# Substitutions in a nanobody against an Actinocorallia carrier domain-containing protein

The target is a carrier domain-containing protein from Actinocorallia.

Target sequence, possibly a single domain of the protein: MSSSESRSAARALIENSVDLAAVVDRLSDDDDLAFGGVDSGEIVRVGLRCEDVLGRPLTGDELAGLTSVRAVADLLEGAR

Starting nanobody, numbered sequentially along its chain: QVQLQESGGGLVQAGGSLRLSCAAAGRTSGIYTMGWFRQAPGKEREFVGTMILVNGITYYADSVKGRFIISRDNAKNTVYLQMNSLKPEDTAVYYCAAIDFNPRSGEIYKYWGQGTQVTVSS

Predicted complex (target, then binder):
């Protein structure tokens, strides 16, 4: 389970990656990003920012796993 | 501002080992990850490995898994790259990289060292 700090970091990262940050404000940590209105291009941008933070490329499985705030937070903590 | 200084490069025969060091100085409190990249002549810079500093979790490129180990000195802002079972293909300039990440603002800053040459002869 990701920490509260990591979930806050994930929210900031996602908000910087989407056209309308208010969409993210309405999401719980476990809500599906795409269902909540984050489109596929925005999710790719989230993935690129995750690569920047982690200092490494993501795998295809990791990119496909960026489905919620919690999933992004877990990735930022180094969850496998 | 963060300054990175690599050391430990050199010439080594295939099968040998080297340990690289990267010391971070300056405003280091925001550093989230530290890691290593390398660039061989005529090739693009490629990822080698990285560590998330808060928890020590590491990730490695497939080409070095099982041979290279990243560690850190708890008392210093220093990370190491232990390179074992070296191959001529590992010949490159090795760069230390640090990522400063502000989790409140989302700001990301990348810092690079000057590089240290590793040459692996047959």
């Amino acid at each position: 389970m990701s920490s509260s700090e990591s979930r806050s970091a994930a929210r900031a990262l996602i908000e910087n990656s989407v056209d309308l940050a208010a969409v993210v404000d309405r999401l719980s940590d476990d809500d599906d990003l795409a269902f909540g209105g984050v489109d596929s291009g925005e999710i790719v941008r989230v993935g690129l920012r995750c690569e920047d933070v982690l200092g490494r490329p993501l795998t295809g499985d990791e990119l496909a796993g960026l489905t919620s705030v919690r999933a992004v937070a877990d990735l930022l903590e180094g969850a496998r | 501002q963060v300054q990175l200084q690599e050391s430990g490069g050199g010439l080594v025969q295939a099968g040998g080992s080297l340990r690289l060091s990267c010391a971070a100085a300056g405003r280091t409190s925001g550093i989230y990850t530290m890691g290593w990249f390398r660039q061989a002549p005529g090739k693009e810079r490629e990822f080698v490995g990285t560590m998330i500093l808060v928890n020590g979790i590491t990730y490695y490129a497939d080409s070095v898994k099982g041979r290279f180990i990243i560690s850190r000195d708890n008392a210093k802002n220093t990370v190491y790259l232990q390179m074992n079972s070296l191959k001529p293909e590992d010949t490159a300039v090795y760069y230390c990289a640090a990522i400063d990440f502000n989790p409140r603002s989302g700001e990301i800053y990348k810092y690079w060292g000057q590089g240290t040459q590793v040459t692996v002869s047959s």

All structures and binding effects described here are computed predictions, and none is an experimental measurement.

## Design 1: Asp100→Trp, Pro103→Arg

Problem: What happens when the nanobody's CDR3 loop takes Asp100→Trp and Pro103→Arg?

Solution: Computed binding goes up, and this design becomes the running best. Arg103 keeps proline's contact with target Ala9 and adds a salt bridge to Glu5, in a target helix. Binder Thr50 shifts from target Arg56 to Gly55. Position 100 makes no steady contact before or after, so the new charge pair is the likelier cause, though neither substitution is tested alone.

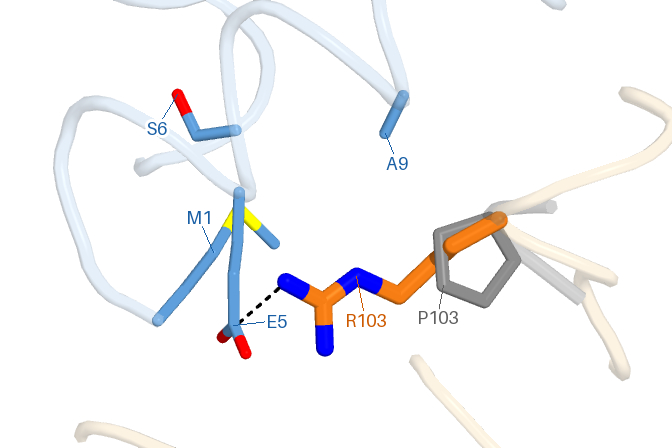
Pro103→Arg, with the old side chain in gray, the new one in orange, and target residues including Glu5, Ser6 and Ala9 in blue. Only one of the repeated predictions is pictured each time, with dashes for its possible hydrogen bonds; the text follows the consensus of the predictions, so the two can differ.

## Design 2: Tyr32→His, Arg104→Gly

Problem: How does the running best respond to Tyr32→His in CDR1 and Arg104→Gly in CDR3?

Solution: Computed binding stays about level, and neither substitution is kept. Like tyrosine, histidine lays a ring against target Val53 and hydrogen-bonds to the backbone of target Leu76. Position 104 only grazes target Ala12 either way. New contacts from binder Ile99 to target Asp52 and binder Phe101 to target Leu13 bring no evident benefit.

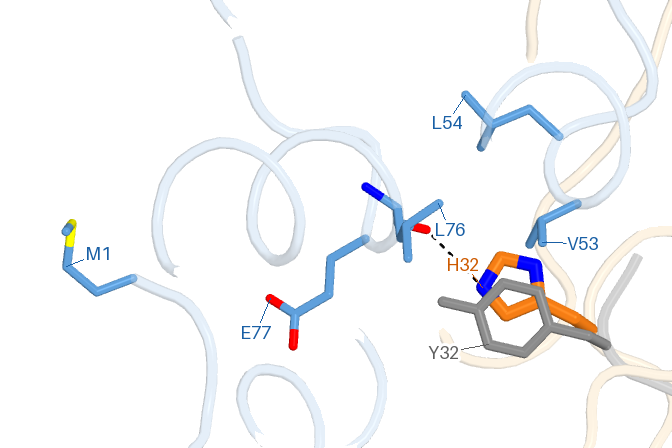
Tyr32→His beside target Val53, Leu76 and Glu77.

## Design 3: Thr33→Ser, Ile57→Val, Arg103→Tyr, Ile108→Thr

Problem: What follows from Thr33→Ser in CDR1, Ile57→Val in CDR2, and Arg103→Tyr and Ile108→Thr in CDR3?

Solution: Computed binding goes down sharply, and no reliable complex is predicted. Three substitutions trim side chains that touched the target: Thr33 at its Leu54, Ile57 at its Gly78, and Ile108 at its Arg49, Asp52 and Val53. The fourth removes the charge paired with target Glu5. These losses may add up.

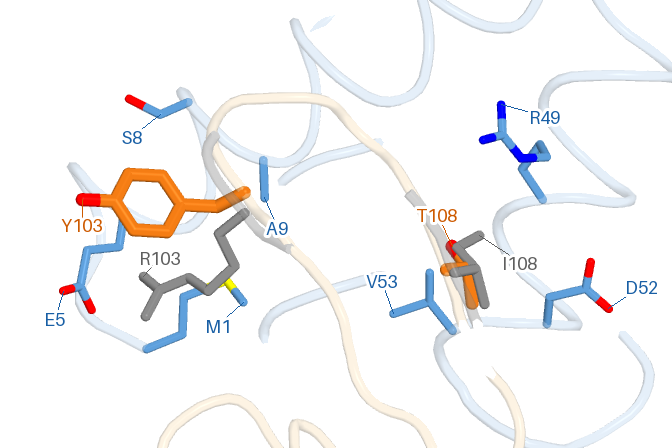
Arg103→Tyr and Ile108→Thr with target Glu5, Ala9, Arg49, Asp52 and Val53.

## Design 4: Tyr32→Arg, Ile52→Lys, Tyr59→Thr, Arg103→Lys

Problem: How do Tyr32→Arg and Arg103→Lys fare alongside Ile52→Lys and Tyr59→Thr in CDR2?

Solution: They send computed binding far down. The nanobody's placement is uncertain, so only the old contacts offer clues. Charges replace side chains that lay on the target's nonpolar Val53 and Leu54, and the ring against target Arg56 disappears. Lys103 preserves its position's charge, making it a less obvious suspect.

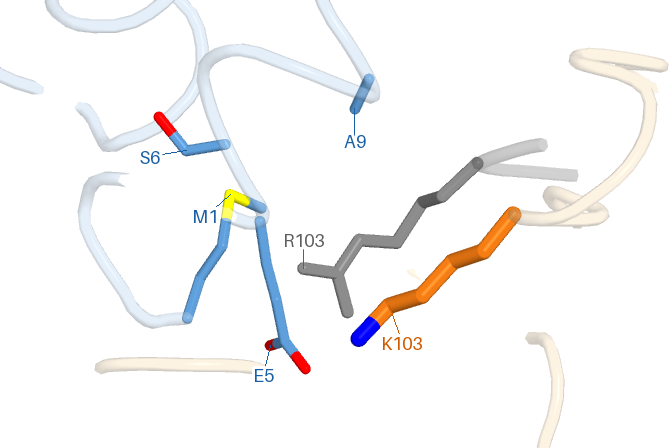
Arg103→Lys, overlaid on the earlier pose, near target Glu5, Ser6 and Ala9.

## Design 5: Ile99→Thr, Trp100→Asp, Arg103→Pro, Ser105→Thr

Problem: What if CDR3 combines Ile99→Thr and Ser105→Thr with the reversions Trp100→Asp and Arg103→Pro?

Solution: Computed binding drops steeply, leaving no dependable structure. Proline cannot form the salt bridge to target Glu5, and Thr99 brings a hydroxyl to where isoleucine met target Val53. Either could hurt. Thr105 could in principle retain the backbone hydrogen bond to target Asn16.

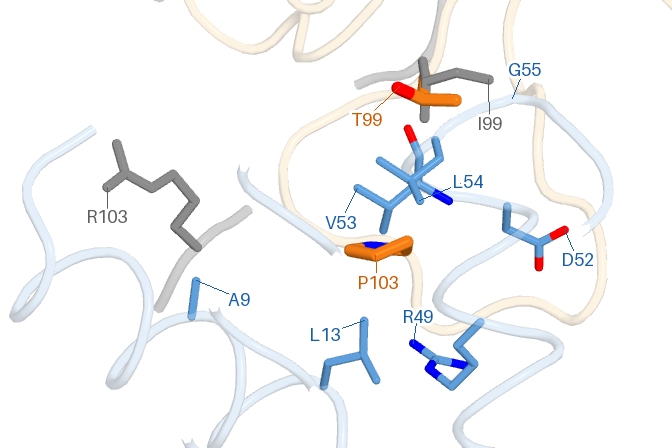
Arg103→Pro and Ile99→Thr, overlaid on the earlier pose, with target Ala9, Asp52 and Val53.

## Design 6: Ile52→Asn, Gly106→Tyr

Problem: What is the effect of Ile52→Asn in CDR2 with Gly106→Tyr in CDR3?

Solution: The effect is a large fall in computed binding, with no trustworthy pose. Polar asparagine is probably a poor replacement for isoleucine against target Leu54. Gly106 lay close to the target's helical Ala12, Leu13, Asn16 and Arg49, where a tyrosine ring may not fit.

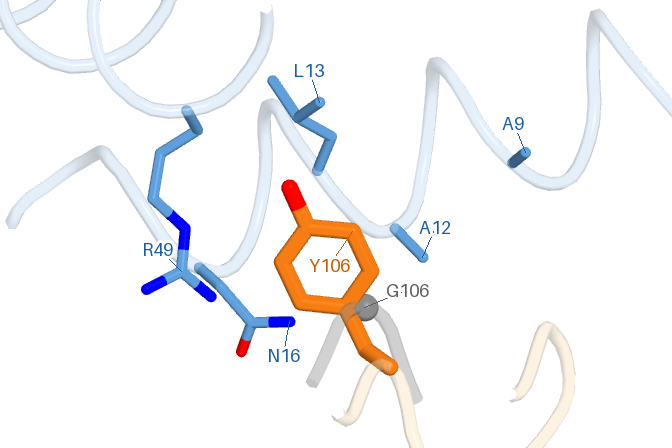
Gly106→Tyr among target Ala12, Leu13, Asn16 and Arg49.

## Design 7: Asn55→Ser, Tyr59→Ile

Problem: Do Asn55→Ser and Tyr59→Ile, both in CDR2, make a difference?

Solution: Computed binding goes down a long way, and the docking becomes uncertain. Asn55 hydrogen-bonded to the backbone of target Glu77, which the shorter serine may not reach. Tyr59 rested on Arg56 in a target loop, and branched isoleucine lacks the flat aromatic face that suits arginine.

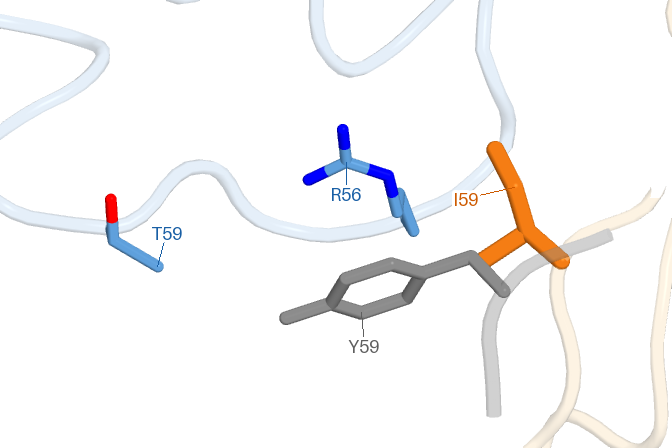
Tyr59→Ile beside target Arg56 and Thr59.

## Design 8: Tyr32→Arg, Tyr59→Phe, Ser105→Thr, Gly106→Ser

Problem: Where do Tyr32→Arg, Tyr59→Phe, Ser105→Thr and Gly106→Ser, spread over all three CDRs, take the design?

Solution: Computed binding ends up far lower, without a credible complex to inspect. Replacing the ring on target Val53 with charged Arg32 is the most drastic change. Still, the lost hydroxyl at binder position 59 or the added bulk near target Asn16 could also matter.

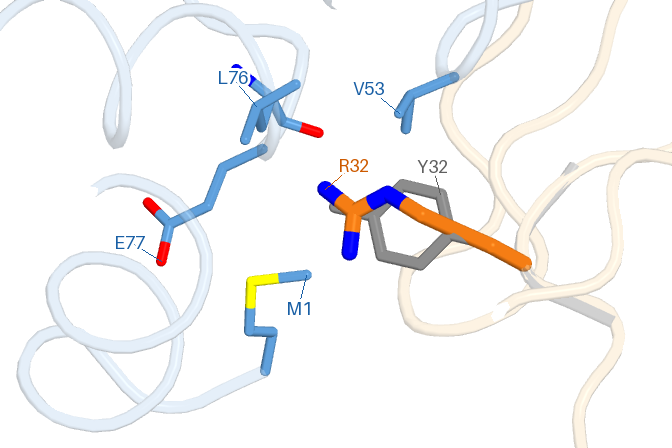
Tyr32→Arg, overlaid on the earlier pose, near target Val53, Leu76 and Glu77.

## Design 9: Thr50→Leu, Val54→Phe, Ile57→Tyr, Arg103→Tyr

Problem: What comes of enlarging CDR2 side chains through Thr50→Leu, Val54→Phe and Ile57→Tyr, together with Arg103→Tyr?

Solution: Computed binding goes down heavily, and no clear arrangement emerges. Thr50 and Ile57 sat against the target's loop residues Gly55 and Gly78, so larger groups may collide with the backbone there. Val54 had no steady partner, while Tyr103 gives up the charge that matched target Glu5.

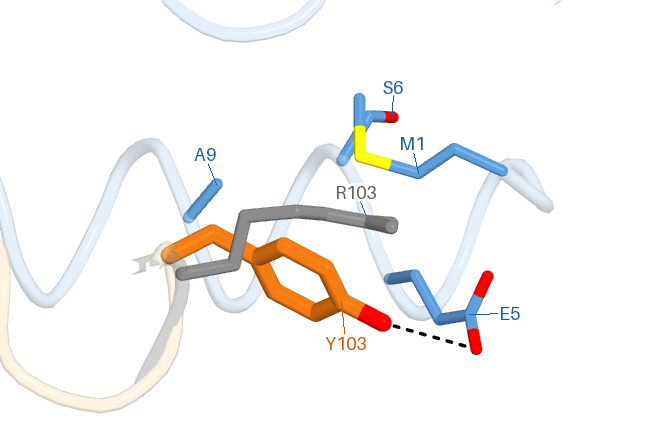
Arg103→Tyr near target Glu5, Ser6 and Ala9.

## Design 10: Ile52→Trp, Asn55→Asp, Phe101→Ser, Arg103→Leu

Problem: How do Ile52→Trp and Asn55→Asp in CDR2 combine with Phe101→Ser and Arg103→Leu in CDR3?

Solution: Together they pull computed binding far down. The pose is unresolved, and each is a plausible cause. Tryptophan may crowd target Leu54, and aspartate's side chain cannot donate a hydrogen bond to the backbone of target Glu77. Ser101 loses the ring that covered target Ala9 and Val53, and Leu103 cannot form a salt bridge.

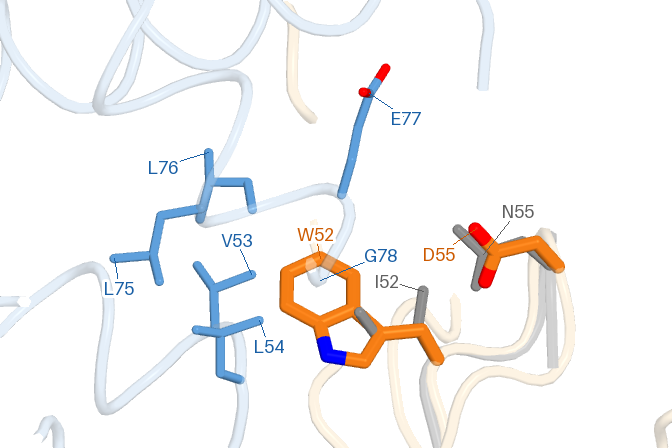
Ile52→Trp and Asn55→Asp, overlaid on the earlier pose, with target Leu54, Glu77 and Gly78.

## Design 11: Asn55→Leu, Tyr59→Glu, Ile99→Leu, Ile108→Val

Problem: What results from Asn55→Leu and Tyr59→Glu in CDR2, plus Ile99→Leu and Ile108→Val in CDR3?

Solution: Computed binding falls markedly, and the interface cannot be modelled reliably. Leucine at 55 has no polar group for the backbone of target Glu77. Glu59 might attract target Arg56 but sacrifices the ring that lay against it. The CDR3 changes are chemically milder, and their effects cannot be separated here.

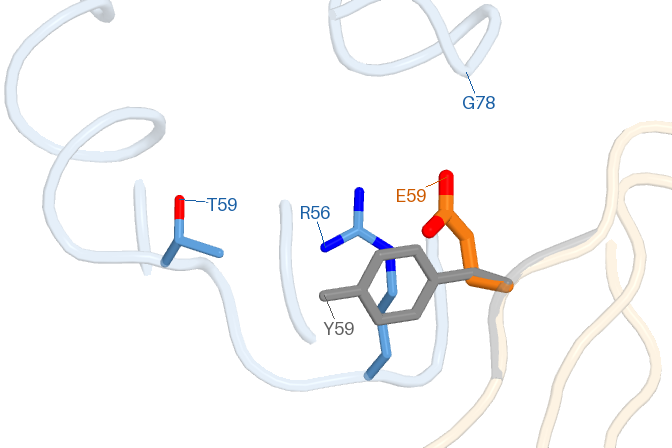
Tyr59→Glu, overlaid on the earlier pose, near target Arg56, Thr59 and Gly78.

## Design 12: Tyr32→His, Val54→Ser, Ile99→Leu, Arg104→Gly

Problem: What happens when Tyr32→His and Arg104→Gly are joined by Val54→Ser in CDR2 and Ile99→Leu in CDR3?

Solution: Computed binding goes up, and all four substitutions pass into the new running best. Where Ile99 touched target Val53, Leu99 also reaches target Asp52 and Gly55. Binder Phe47 gains target Gly55, and binder Phe101 gains target Leu13. Ser54 only brushes target Glu77, while positions 32 and 104 keep their contacts.

Since His32 and Gly104 together changed little in design 2, the gain probably involves Leu99, Ser54 or both. The contacts point to leucine, whose branch sits farther from the backbone and may better fit the end of this target helix, although it did not rescue design 11.

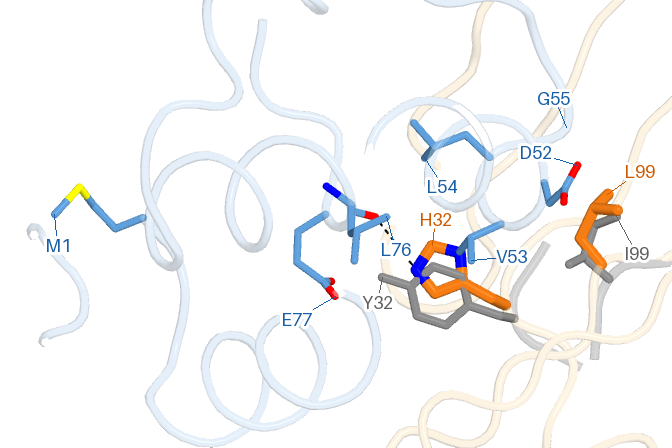
Tyr32→His and Ile99→Leu with target Asp52, Val53, Gly55 and Leu76.

## Design 13: Tyr59→Lys, Leu99→Ile, Gly106→Arg, Ile108→Phe

Problem: How does this running best respond to Tyr59→Lys, Leu99→Ile, Gly106→Arg and Ile108→Phe?

Solution: Computed binding goes down sharply. Lys59 puts a positive charge beside target Arg56 and loses tyrosine's contact with target Arg80, while Ile99 retreats to target Val53. Phe108 trades the target's Arg49 and Asp52 for its Ala9 and Leu13, and binder Phe101 loses target Leu13 and Val53. Arg106 gains a salt bridge to target Glu15, but repulsion and disturbed packing appear to outweigh it.

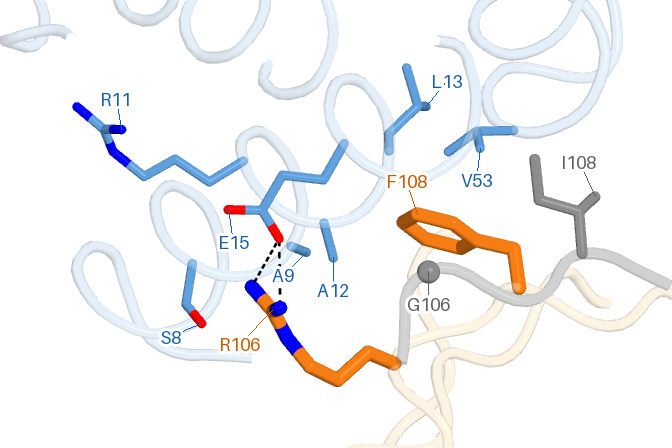
Gly106→Arg and Ile108→Phe with target Ala9, Ala12, Leu13, Glu15 and Val53.

## Design 14: Ile57→Asn, Arg103→Gln

Problem: What do two amide side chains, from Ile57→Asn and Arg103→Gln, bring?

Solution: Computed binding goes down. In the running best, Arg103 now hydrogen-bonds to target Ser6 and forms its salt bridge with target Glu77. Neutral glutamine loses both and keeps only target Ala9. Asn57 exchanges packing against target Gly78 for a hydrogen bond to its backbone. The lost charge is a likely cause, though either substitution may contribute.

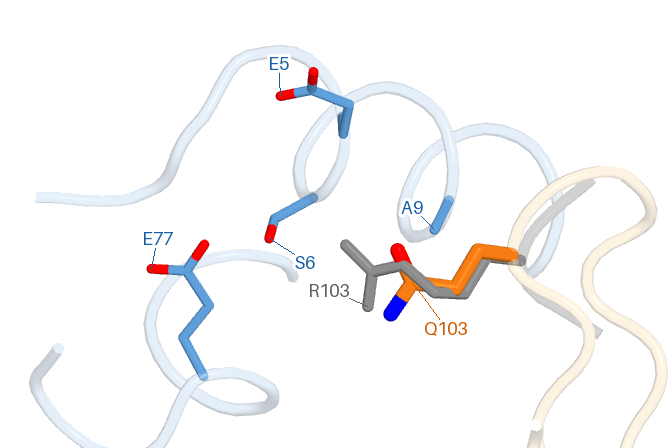
Arg103→Gln near target Glu5, Ser6, Ala9 and Glu77.

## Design 15: Tyr59→Asp, Gly106→Val

Problem: What if Tyr59→Asp in CDR2 accompanies Gly106→Val in CDR3?

Solution: A steep drop in computed binding follows, with no convincing pose. Aspartate complements the charge of target Arg56 and Arg80 but probably cannot replace tyrosine's broad contact with them. In the running best, the Gly106 backbone hydrogen-bonds to target Asn16, a close approach that valine may obstruct.

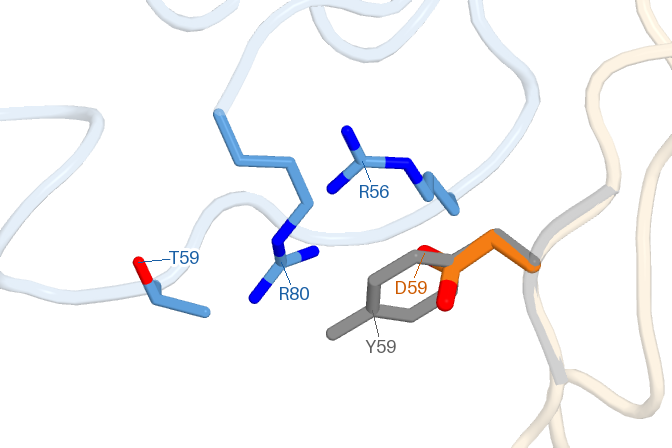
Tyr59→Asp, overlaid on the earlier pose, beside target Arg56 and Arg80.

## Design 16: Tyr59→Lys, Leu99→Ala, Gly106→Leu, Lys110→Asn

Problem: How does Tyr59→Lys fare with Leu99→Ala, Gly106→Leu and Lys110→Asn in CDR3?

Solution: Computed binding goes far down, and the nanobody finds no well-defined position. Lys59 would face the target's arginines, Ala99 is probably too short to span target Asp52, Val53 and Gly55, and Leu106 adds bulk near target Asn16. Asn110 also forfeits the salt bridge to target Asp52.

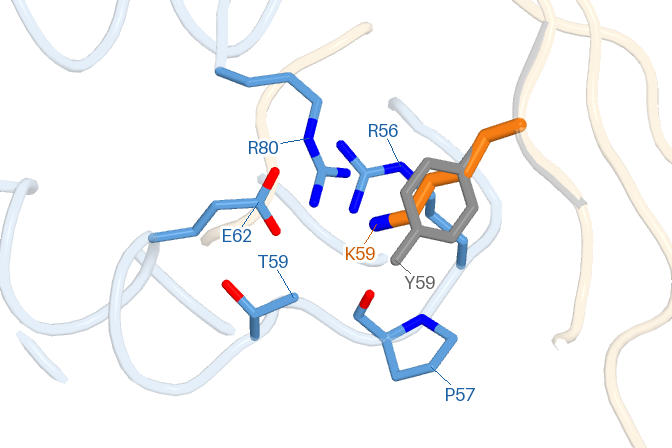
Tyr59→Lys, overlaid on the earlier pose, near target Arg56, Glu62 and Arg80.

## Design 17: Ile52→His, Ile108→Gln

Problem: What is the result of exchanging two isoleucines through Ile52→His and Ile108→Gln?

Solution: Computed binding declines greatly, and the predicted complex is too uncertain to read. Ile52 lay against target Leu54 and Glu77, and Ile108 against target Arg49, Asp52 and Val53. Even charged residues have nonpolar stems, so these sites may suit compact hydrocarbon side chains better than polar ones.

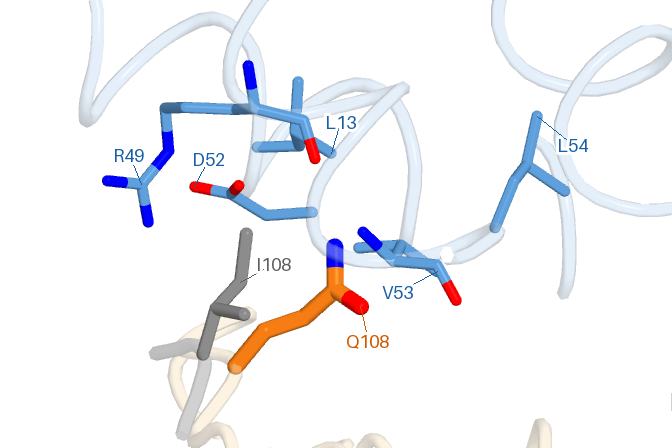
Ile108→Gln, overlaid on the earlier pose, with target Arg49, Asp52 and Val53.

## Design 18: His32→Tyr, Leu99→Val, Ser105→Thr, Lys110→Arg

Problem: What do the conservative substitutions His32→Tyr, Leu99→Val, Ser105→Thr and Lys110→Arg do together?

Solution: Computed binding goes down by a wide margin. Tyr32 and Thr105 preserve their positions' contacts, but the shorter Val99 reaches only target Val53, and Arg110 loses the salt bridge to target Asp52 despite keeping its charge. Binder Phe47 and Thr50 lose target Gly55, and binder Phe101 loses target Leu13. Exact length and shape seem to matter at positions 99 and 110.

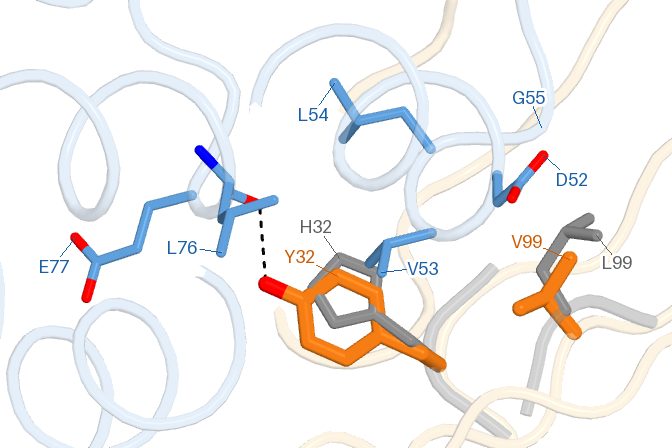
His32→Tyr and Leu99→Val with target Asp52, Val53, Gly55 and Leu76.

## Design 19: His32→Glu, Leu99→Arg

Problem: What follows from His32→Glu in CDR1 and Leu99→Arg in CDR3?

Solution: Computed binding falls steeply, with no reliable structure. Both original side chains rested on target Val53, and burying charges against that nonpolar residue is probably costly, even with target Asp52 nearby as a possible partner for arginine.

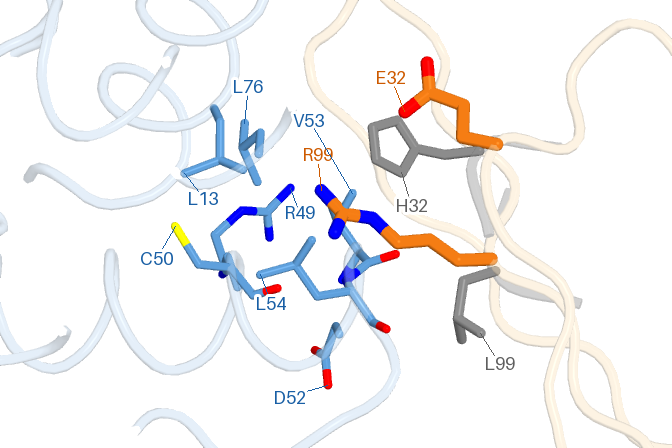
Leu99→Arg and His32→Glu, overlaid on the earlier pose, with target Asp52, Val53 and Leu76.

## The resulting design and what the predictions favor

Design 12 is the best overall, with computed binding far above that of the starting nanobody. It carries Asp100→Trp and Pro103→Arg from design 1, plus Tyr32→His, Val54→Ser, Ile99→Leu and Arg104→Gly.

Final sequence: QVQLQESGGGLVQAGGSLRLSCAAAGRTSGIHTMGWFRQAPGKEREFVGTMILSNGITYYADSVKGRFIISRDNAKNTVYLQMNSLKPEDTAVYYCAALWFNRGSGEIYKYWGQGTQVTVSS

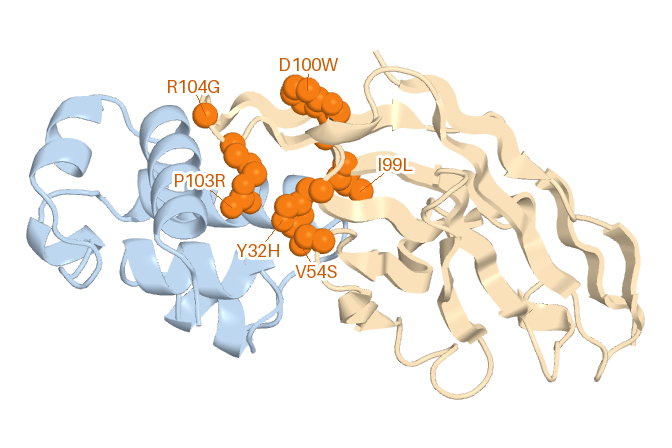
The whole final complex, with the target in pale blue, the binder in pale orange, and side chains that differ from the start as orange spheres.

Because the substitutions come in groups, preferences at single positions are inferences. The predictions favor close packing around target Val53, Leu54 and Gly55. The binder supplies it with leucine at 99, phenylalanine at 101, isoleucines at 52 and 108, and a histidine or tyrosine ring at 32, supported by Thr33, Thr50 and the framework's Phe37 and Phe47.

Around that center, they favor Arg103 near target Glu5 or Glu77, Lys110 paired with target Asp52, and Tyr59 against target Arg56 and Arg80. Hydrogen bonds run from binder Asn55 to the backbone of target Glu77, and from the backbone of binder Ser105 and Gly106 to target Asn16.

The predictions disfavor designs that put charges at binder positions 32, 52 or 99, replace Tyr59, enlarge Gly106, or give up either salt bridge. New contacts at the edge are unlikely to repay disturbed packing at the center.